# A minibinder against a Corynebacterium Rrf2 family regulator

The target was an Rrf2 family transcriptional regulator from Corynebacterium, or possibly one domain of it.

Target sequence: MQLRTFSDLGMRSLLVLGELPDDTRMTISQLSRALNASENHVAKVVAKLADLGVVLAIRGRNGGVSIAPEALDKGVGDLMRQLEGPDEVVDCEGSQECPLVPRDCELRRQLVVAQDAFYDSLNRNTVRSLLERTIPRSALDGPVGPRPIGLPAMPER

Starting binder: GPDYYFYRILLREVVARLKADPDDDDAWDELEELHDEAKEELDEEDLDLLAKFVLYSYYNPDGDDDQ

Folding the sequences together gives this model.
């Protein structure tokens, strides 16, 4: 099963924004760069996330995008389902007729069960629990004290 | 400052690439580019904190919590 690029960007956007302190925002340009995705795609994803109430988009000179506090308690599977949309794994009633619909839909039934299980498994996590497992404590706290004398500011080849 | 977290996120990804492949020339170029950019955007306190983060991440195997 492969997620749509839109849904992948949506979840990755929330994780990036969730790493920020409460009073910190990213512009669409910054988020696009952090996600390595076009500004057009990120803007569409942010618009959907704002519509879902999981990000706050503020316009103007000091504006930007931040995670909404309510987003942290949302189930990951529920969010992914909202981003992926309502479509079944197999489009038996869409633009093409499925040869199984008129008679025996056991394969369709099993694919729906599998799809629901996928989202149910993701719902074992909230956005908060996913963030807590993604960001190592040492990376957040960092070393304390001044840099040791004689070390480069950044790694060298 | 708020731009510190932006550069930290970008540099974490670059450091991960370098740890996976120390011969990744594109990743080394990106590290230099981001460092030069951060020097123009961050104050001294944030730049120092960023350098500590990058050095810690690069020399600390796998980010283990073995304290």

All structures and binding effects described here were computed, and none is an experimental finding.

## The binder's third helix

We began with Asp48Gln+Phe53Ser, which was predicted to bind more weakly than the starting design, our initial template. Binder Asp48 had formed a salt bridge with target Arg147, and Phe53 had rested on target Ala139. Losing the charge or the ring could have mattered, but the variant could not be placed reliably.

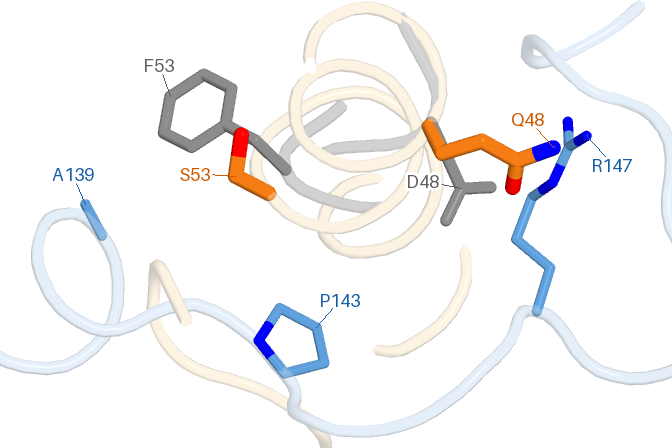
Asp48Gln+Phe53Ser laid onto the earlier pose near target Ala139 and Arg147, with old side chains gray, new ones orange and target residues blue. These views use one predicted model apiece and draw its polar contacts as dashes; the text follows the consensus of the predictions, so the two can differ.

Leu34Phe+Phe53Met+Tyr58Trp gave a large predicted loss. In the template, binder Leu34 grazed target Arg33, Phe53 met target Ala139, and Tyr58 lay against target Pro155. The replacements were all hydrophobic, so shape may have been the problem, though no dependable pose emerged to confirm it.

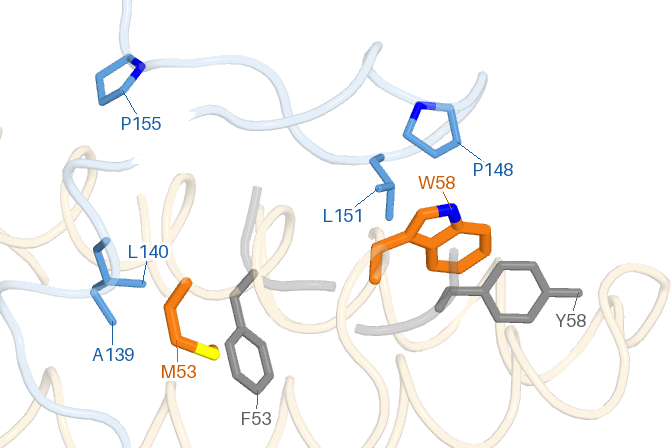
Phe53Met and Tyr58Trp with target Ala139, Leu140 and Pro155.

## The first helix and the tail

Gly1Ser+Glu13Gln+Gly63Leu was predicted to bind much more tightly. None of these binder positions had held a steady contact, and Ser1 still did not. Gln13, however, hydrogen-bonded to the backbone of target Ala34, and Leu63 brushed target Ser138. Unlike glutamate, glutamine can donate a hydrogen bond to a backbone carbonyl, which may have helped, although no mutation was tested alone. Binder Ile9 also reached target Val16, while Arg8 lost its salt bridge to target Glu19. This variant became the template.

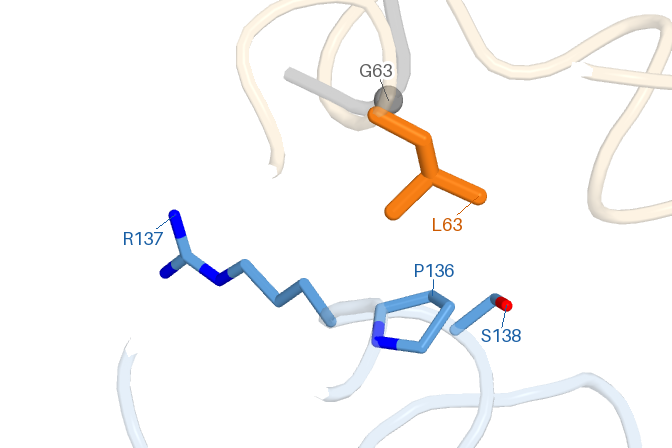
Gly63Leu beside target Pro136, Arg137 and Ser138.

With Arg8Leu+Leu63Met, we saw a predicted loss. The light contacts of binder Arg8 with target Glu19 and of Leu63 with target Ser138 both disappeared. So did more distant ones, including that of Ile9 with target Val16, which suggested that changes at the edge could loosen the wider fit.

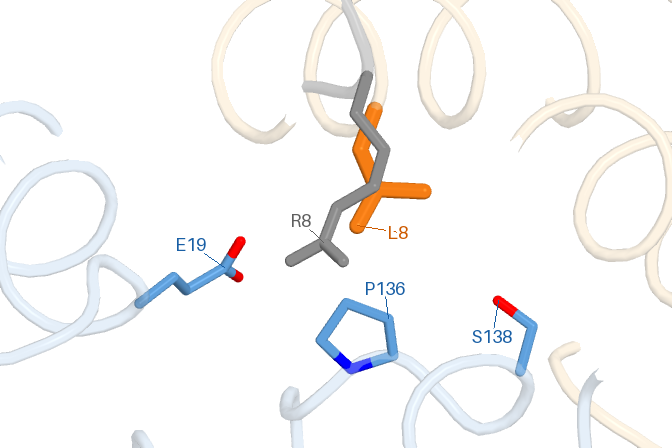
Arg8Leu near target Glu19, Pro136 and Ser138.

Gln13Arg+Leu55Lys was expected to be a far weaker binder. Binder Arg13 kept the backbone hydrogen bond to target Ala34 and added one to target Arg33. But where Leu55 had nestled against target Ala153, Met154 and Pro155, lysine only skimmed target Leu151. A charge on that nonpolar patch was the likelier culprit.

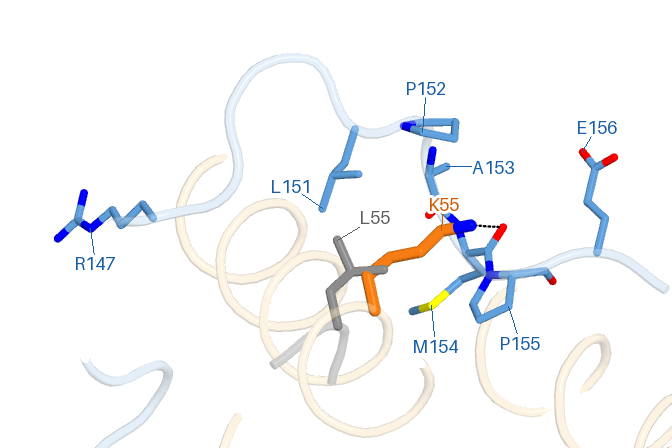
Leu55Lys with the target stretch from Leu151 to Glu156, and Arg147.

Next, Phe6Leu+Leu11Val+Leu31Gln was predicted to destabilize the complex severely. Binder Phe6 had covered target Met26, Gln30 and Arg33, Leu11 had just reached target Met154, and Leu31 had leaned on target Pro155. Each mutation reduced nonpolar surface, a plausible cost, but the variant's position was too uncertain to examine.

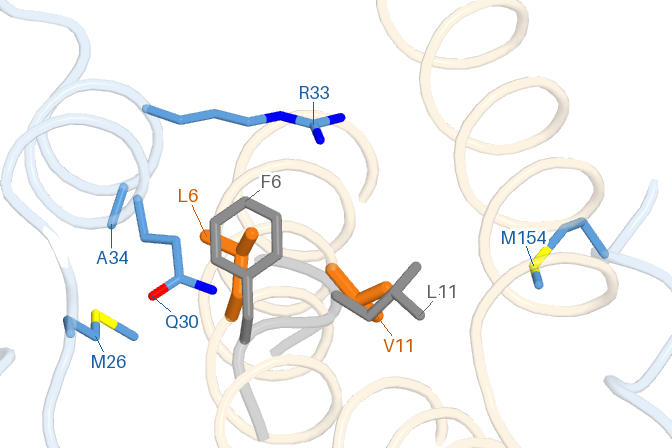
Phe6Leu and Leu11Val with target Met26, Gln30, Arg33 and Met154.

## Contacts along the target's C-terminal stretch

Val54Tyr+Leu55Lys brought a large predicted loss. Both original binder residues had sat against target Met154 and Pro155. Now the pose shifted, leaving Tyr54 in faint contact with target Pro152 and Ala153, and Lys55 with target Pro143. Binder Leu31 also left target Pro155. This patch seemed to favor the compact aliphatic pair.

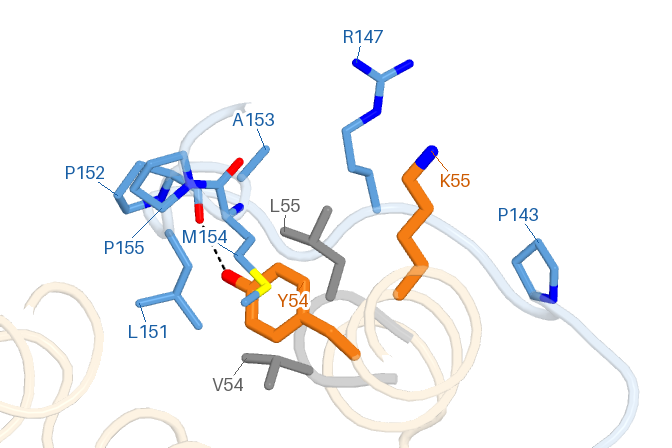
Val54Tyr+Leu55Lys with target Pro143 and Pro152 through Pro155.

At the binder's tail, Asp66Tyr+Gln67Trp was predicted to bind more weakly. Position 66 traded target Pro136 for Arg133, Thr134 and Ile135, and the previously unengaged position 67 found target Val16. Yet the binder moved, separating Leu31 from target Pro155 and Ala51 from target Arg147. The new aromatic contacts apparently did not repay the lost ones.

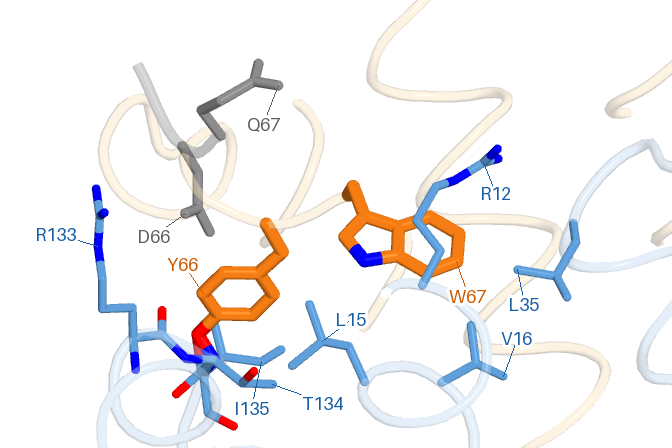
Asp66Tyr+Gln67Trp near target Val16, Arg133, Thr134 and Ile135, with the old binder laid onto the new pose.

Tyr5Ile+Gln67Trp was expected to be a much weaker binder. Binder Tyr5 had lain across target Pro21 and Thr24, whereas Gln67 had no lasting partner. Aromatic rings stack well on proline, so removing this one may have hurt, but no trustworthy pose was obtained and Trp67 could have contributed.

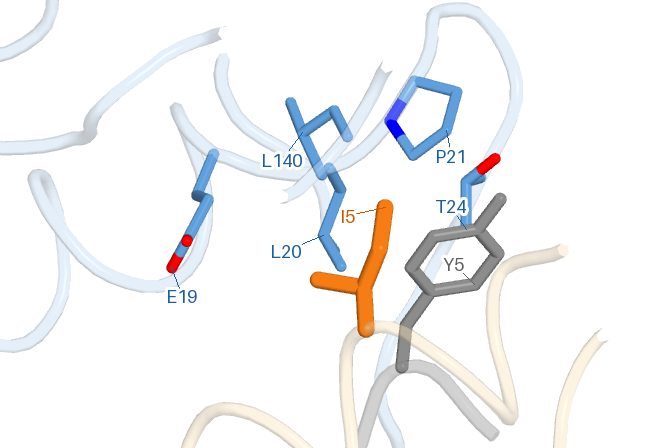
Tyr5Ile near target Leu20, Pro21 and Thr24.

For Leu31Tyr+Phe53Asn+Tyr56Trp, the predicted loss was large. Binder residue 31 slid from target Pro155 to Met154, and residue 56 from target Gly142 and Pro143 to Ala139. Asn53 grazed target Leu140, where the template's Phe53 had no steady contact. The shifted pose also cost the salt bridges to target Glu19 and Arg147, perhaps because the larger rings did not fit the original arrangement.

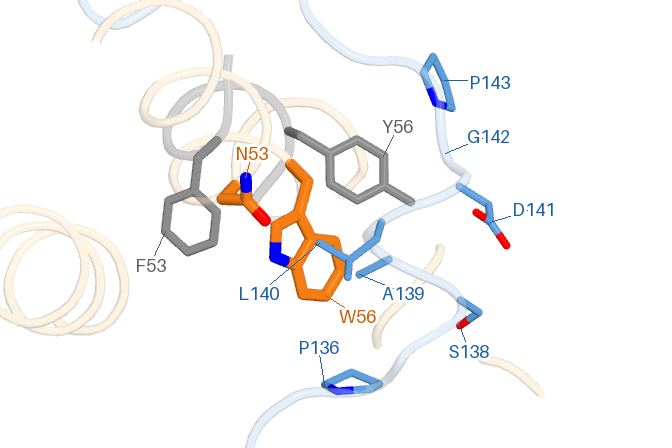
Phe53Asn and Tyr56Trp beside target Ala139, Leu140, Gly142 and Pro143.

## Around target Arg33

Phe6Tyr+Tyr58Lys was predicted to destabilize the complex markedly. Binder Tyr6 stayed on target Met26 and Gln30 and hydrogen-bonded to target Arg33. Lys58 exchanged the ring's contact with target Pro155 for a hydrogen bond to the backbone of target Glu156. The pose moved, and binder Asp3 lost its bond to target Gln30. Exposed hydrogen bonds compete with water and were probably a poor trade for nonpolar contact.

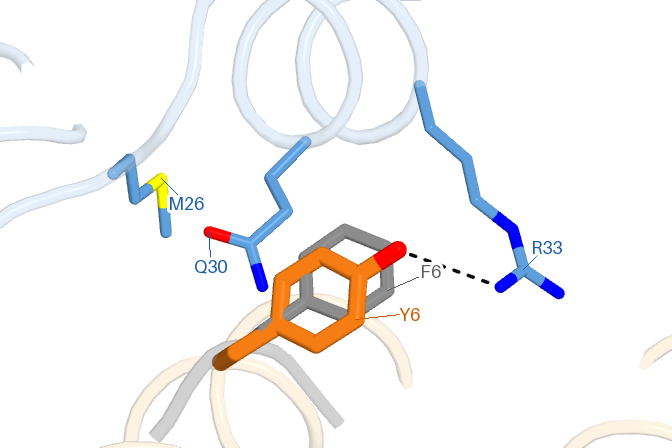
Phe6Tyr with target Met26, Gln30 and Arg33.

Glu37Lys+Tyr59His was also predicted to bind far more weakly. Binder Glu37 had paired with target Arg33, while Tyr59 only skirted target Pro155 and Glu156. Turning attraction into repulsion offered a natural explanation, though without a credible pose it remained an inference.

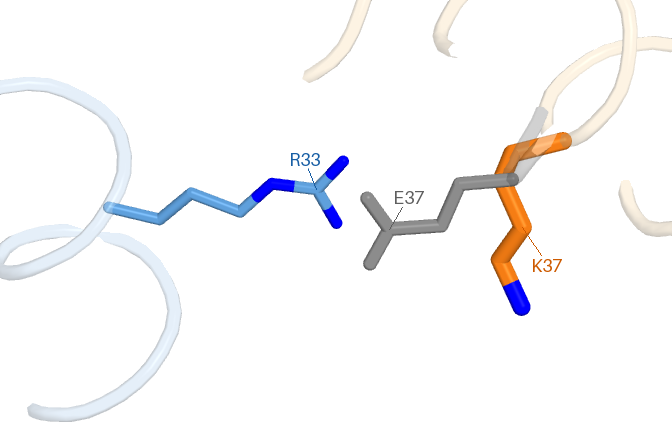
Glu37Lys beside target Arg33.

## From target Ile135 to Arg157

Lys52Arg+Ser57Tyr produced a predicted gain. Binder Arg52 stayed against target Pro146 and Arg147, though without lysine's hydrogen bond to the backbone of target Gly145. Where Ser57 had lacked a steady partner, tyrosine reached target Ile135. Binder Tyr56 also settled on target Ala139, and Leu63 on target Pro136. Broader nonpolar contact plausibly explained the result, and both mutations were carried into the new template.

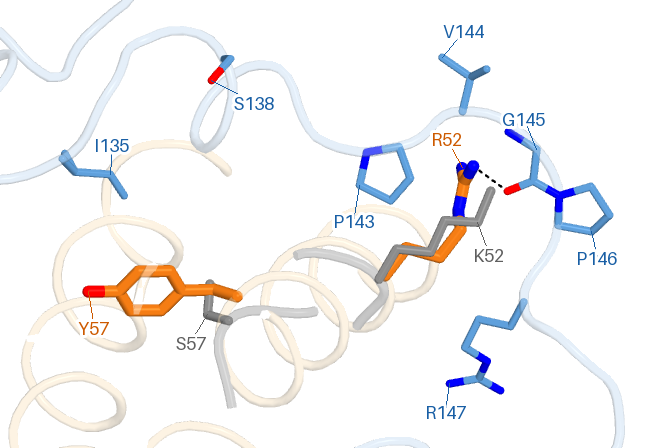
Lys52Arg+Ser57Tyr with target Ile135, Gly145, Pro146 and Arg147.

Asp25Glu+Glu40Arg+Leu55Glu was expected to be a weaker binder. In a displaced pose, binder residue 25 gave up its salt bridge to target Arg157 and touched target Met154, while residue 40 remained unengaged. Glu55 left the patch around target Met154 for Pro148. As with lysine, a charge seemed ill suited to position 55.

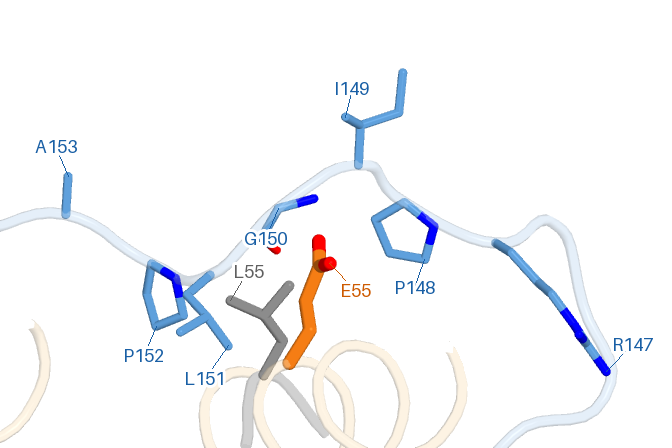
Leu55Glu with the target stretch from Arg147 to Ala153.

Asp29Tyr+Arg52Trp led to a large predicted loss. Binder Tyr29 could not preserve the salt bridge to target Arg157 and found no other partner. Trp52 moved from target Pro146 and Arg147 to Pro143 and Pro148. As the pose changed, binder Trp28 slipped off target Glu156 and Arg157, suggesting that the salt bridge had helped hold this end in register.

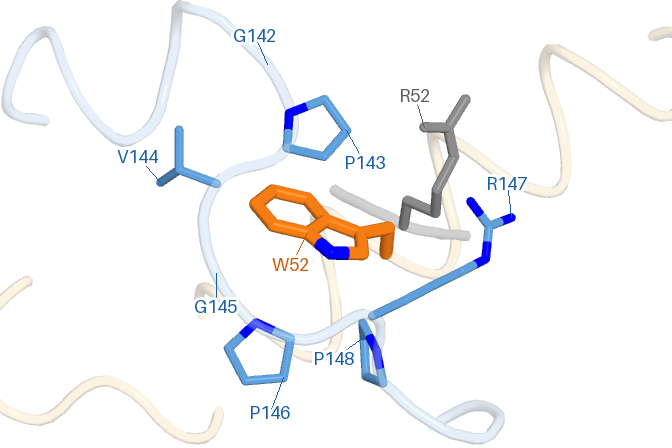
Arg52Trp with the target stretch from Gly142 to Pro148.

## Near target Val16 and Ile135

Ile9Pro+Asp29Asn+Tyr57Arg was predicted to bind much more weakly, and its placement was unresolved. Binder Ile9 had fitted against target Val16, Glu19 and Leu20, Asp29 had paired with target Arg157, and Tyr57 had covered target Ile135. A helix-breaking proline, a neutralized acid and a charge facing isoleucine were all possible causes.

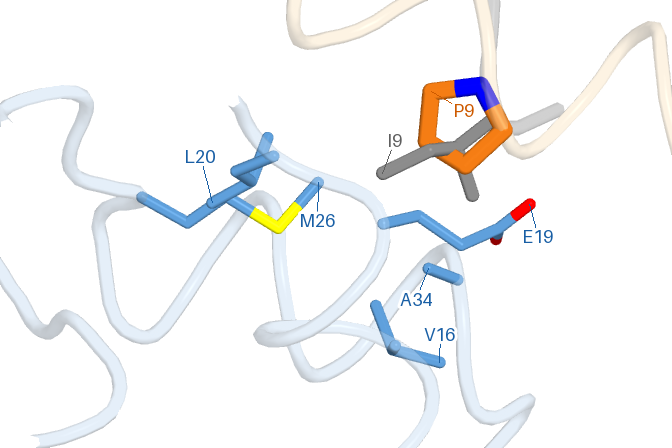
Ile9Pro laid onto the earlier pose near target Val16, Glu19 and Leu20.

Arg8Ala+Ile9Val+Tyr57Glu gave a predicted loss. In this template, binder Arg8 hydrogen-bonded to the backbones of target Glu19 and Leu140, despite lying near the like-charged target Arg137. Alanine kept only a slight touch on Leu140. Val9 met target Met26 and Leu140 instead of isoleucine's partners, and Glu57 let go of target Ile135. Any of these changes could have contributed.

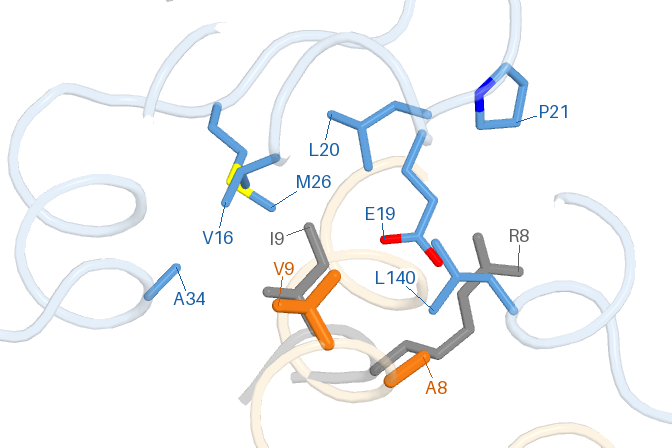
Arg8Ala and Ile9Val with target Val16, Glu19, Leu20, Met26 and Leu140.

Tyr57Glu+Leu63Met was predicted to destabilize the complex. Binder Glu57 hydrogen-bonded to target Ser138 instead of covering Ile135, and Met63 lost leucine's contacts with target Pro136 and Ala139. Both mutations had appeared in earlier predicted losses, consistent with a preference for tyrosine and leucine here, though neither was isolated.

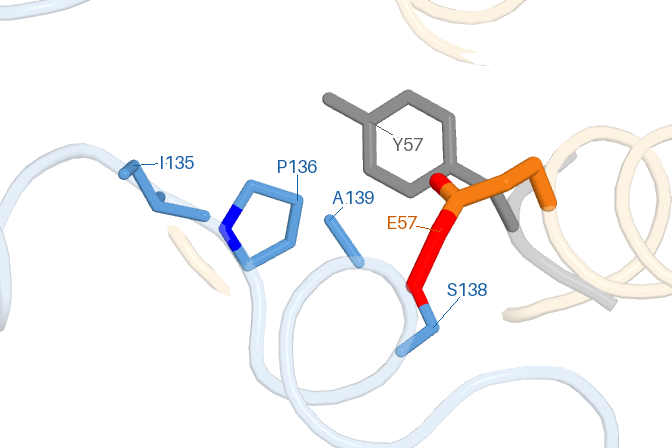
Tyr57Glu with target Ile135, Pro136, Ser138 and Ala139.

## The binder's acids and the target's arginines

Glu37Gln+Asp48Glu was expected to be a weaker binder. At binder position 37, the salt bridge with target Arg33 became a neutral hydrogen bond. At position 48, a glancing contact with target Arg147 became a salt bridge. Together with the lysine variant, this hinted that the charge facing Arg33 mattered more.

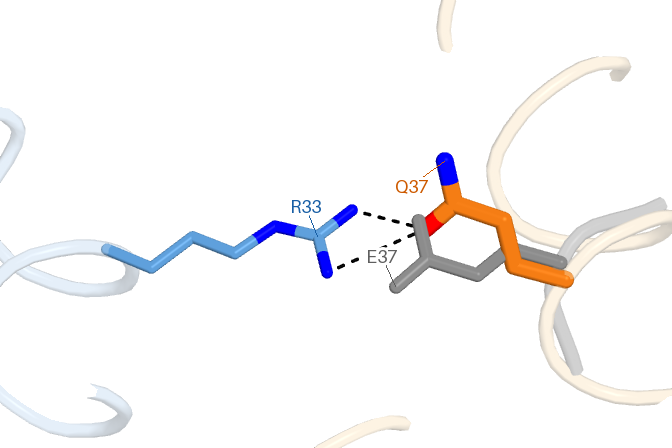
Glu37Gln beside target Arg33.

## What this target wants

The best design carried Gly1Ser+Glu13Gln+Gly63Leu+Lys52Arg+Ser57Tyr. It was predicted to bind much more tightly than the starting binder, with a confidently modelled interface.

Final binder: SPDYYFYRILLRQVVARLKADPDDDDAWDELEELHDEAKEELDEEDLDLLARFVLYYYYNPDLDDDQ

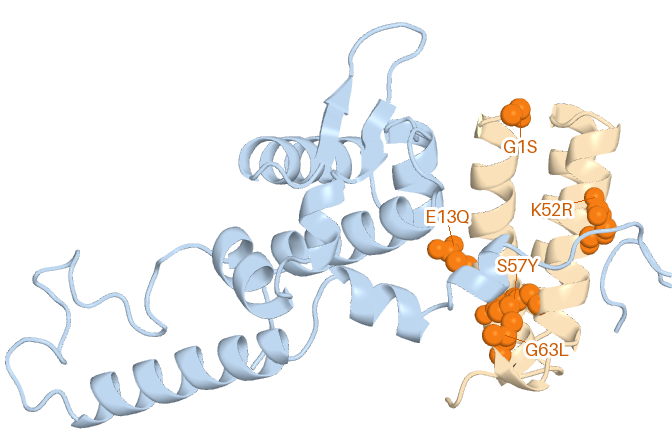
The final complex, with the target pale blue, the binder pale orange and side chains that differ from the start as orange spheres.

Because mutations always came in groups, these preferences are inferences. On the binder's first helix, the predictions favored aromatic Tyr5 and Phe6 against target Pro21 and Met26, aliphatic Ile9 against target Val16 and Leu20, and hydrogen-bond donors at 8 and 13 facing the target's backbone.

Around target Met154 and Pro155, they favored aliphatic binder residues at 31, 54 and 55, flanked by aromatic Trp28 and Tyr58. Binder Tyr57 and Leu63 extended the nonpolar contact to target Ile135 and Pro136, while Arg52 lay along target Pro146 and Arg147. Opposite charges completed the interface, with binder Glu37 facing target Arg33, Asp25 and Asp29 facing target Arg157, and Arg12 facing target Glu19.

The predictions argued against charges at binder positions 55, 57 and 58, removing the acids at 29 and 37, proline within the first helix, and bulky additions that gained local contacts while pulling the binder off target Pro155.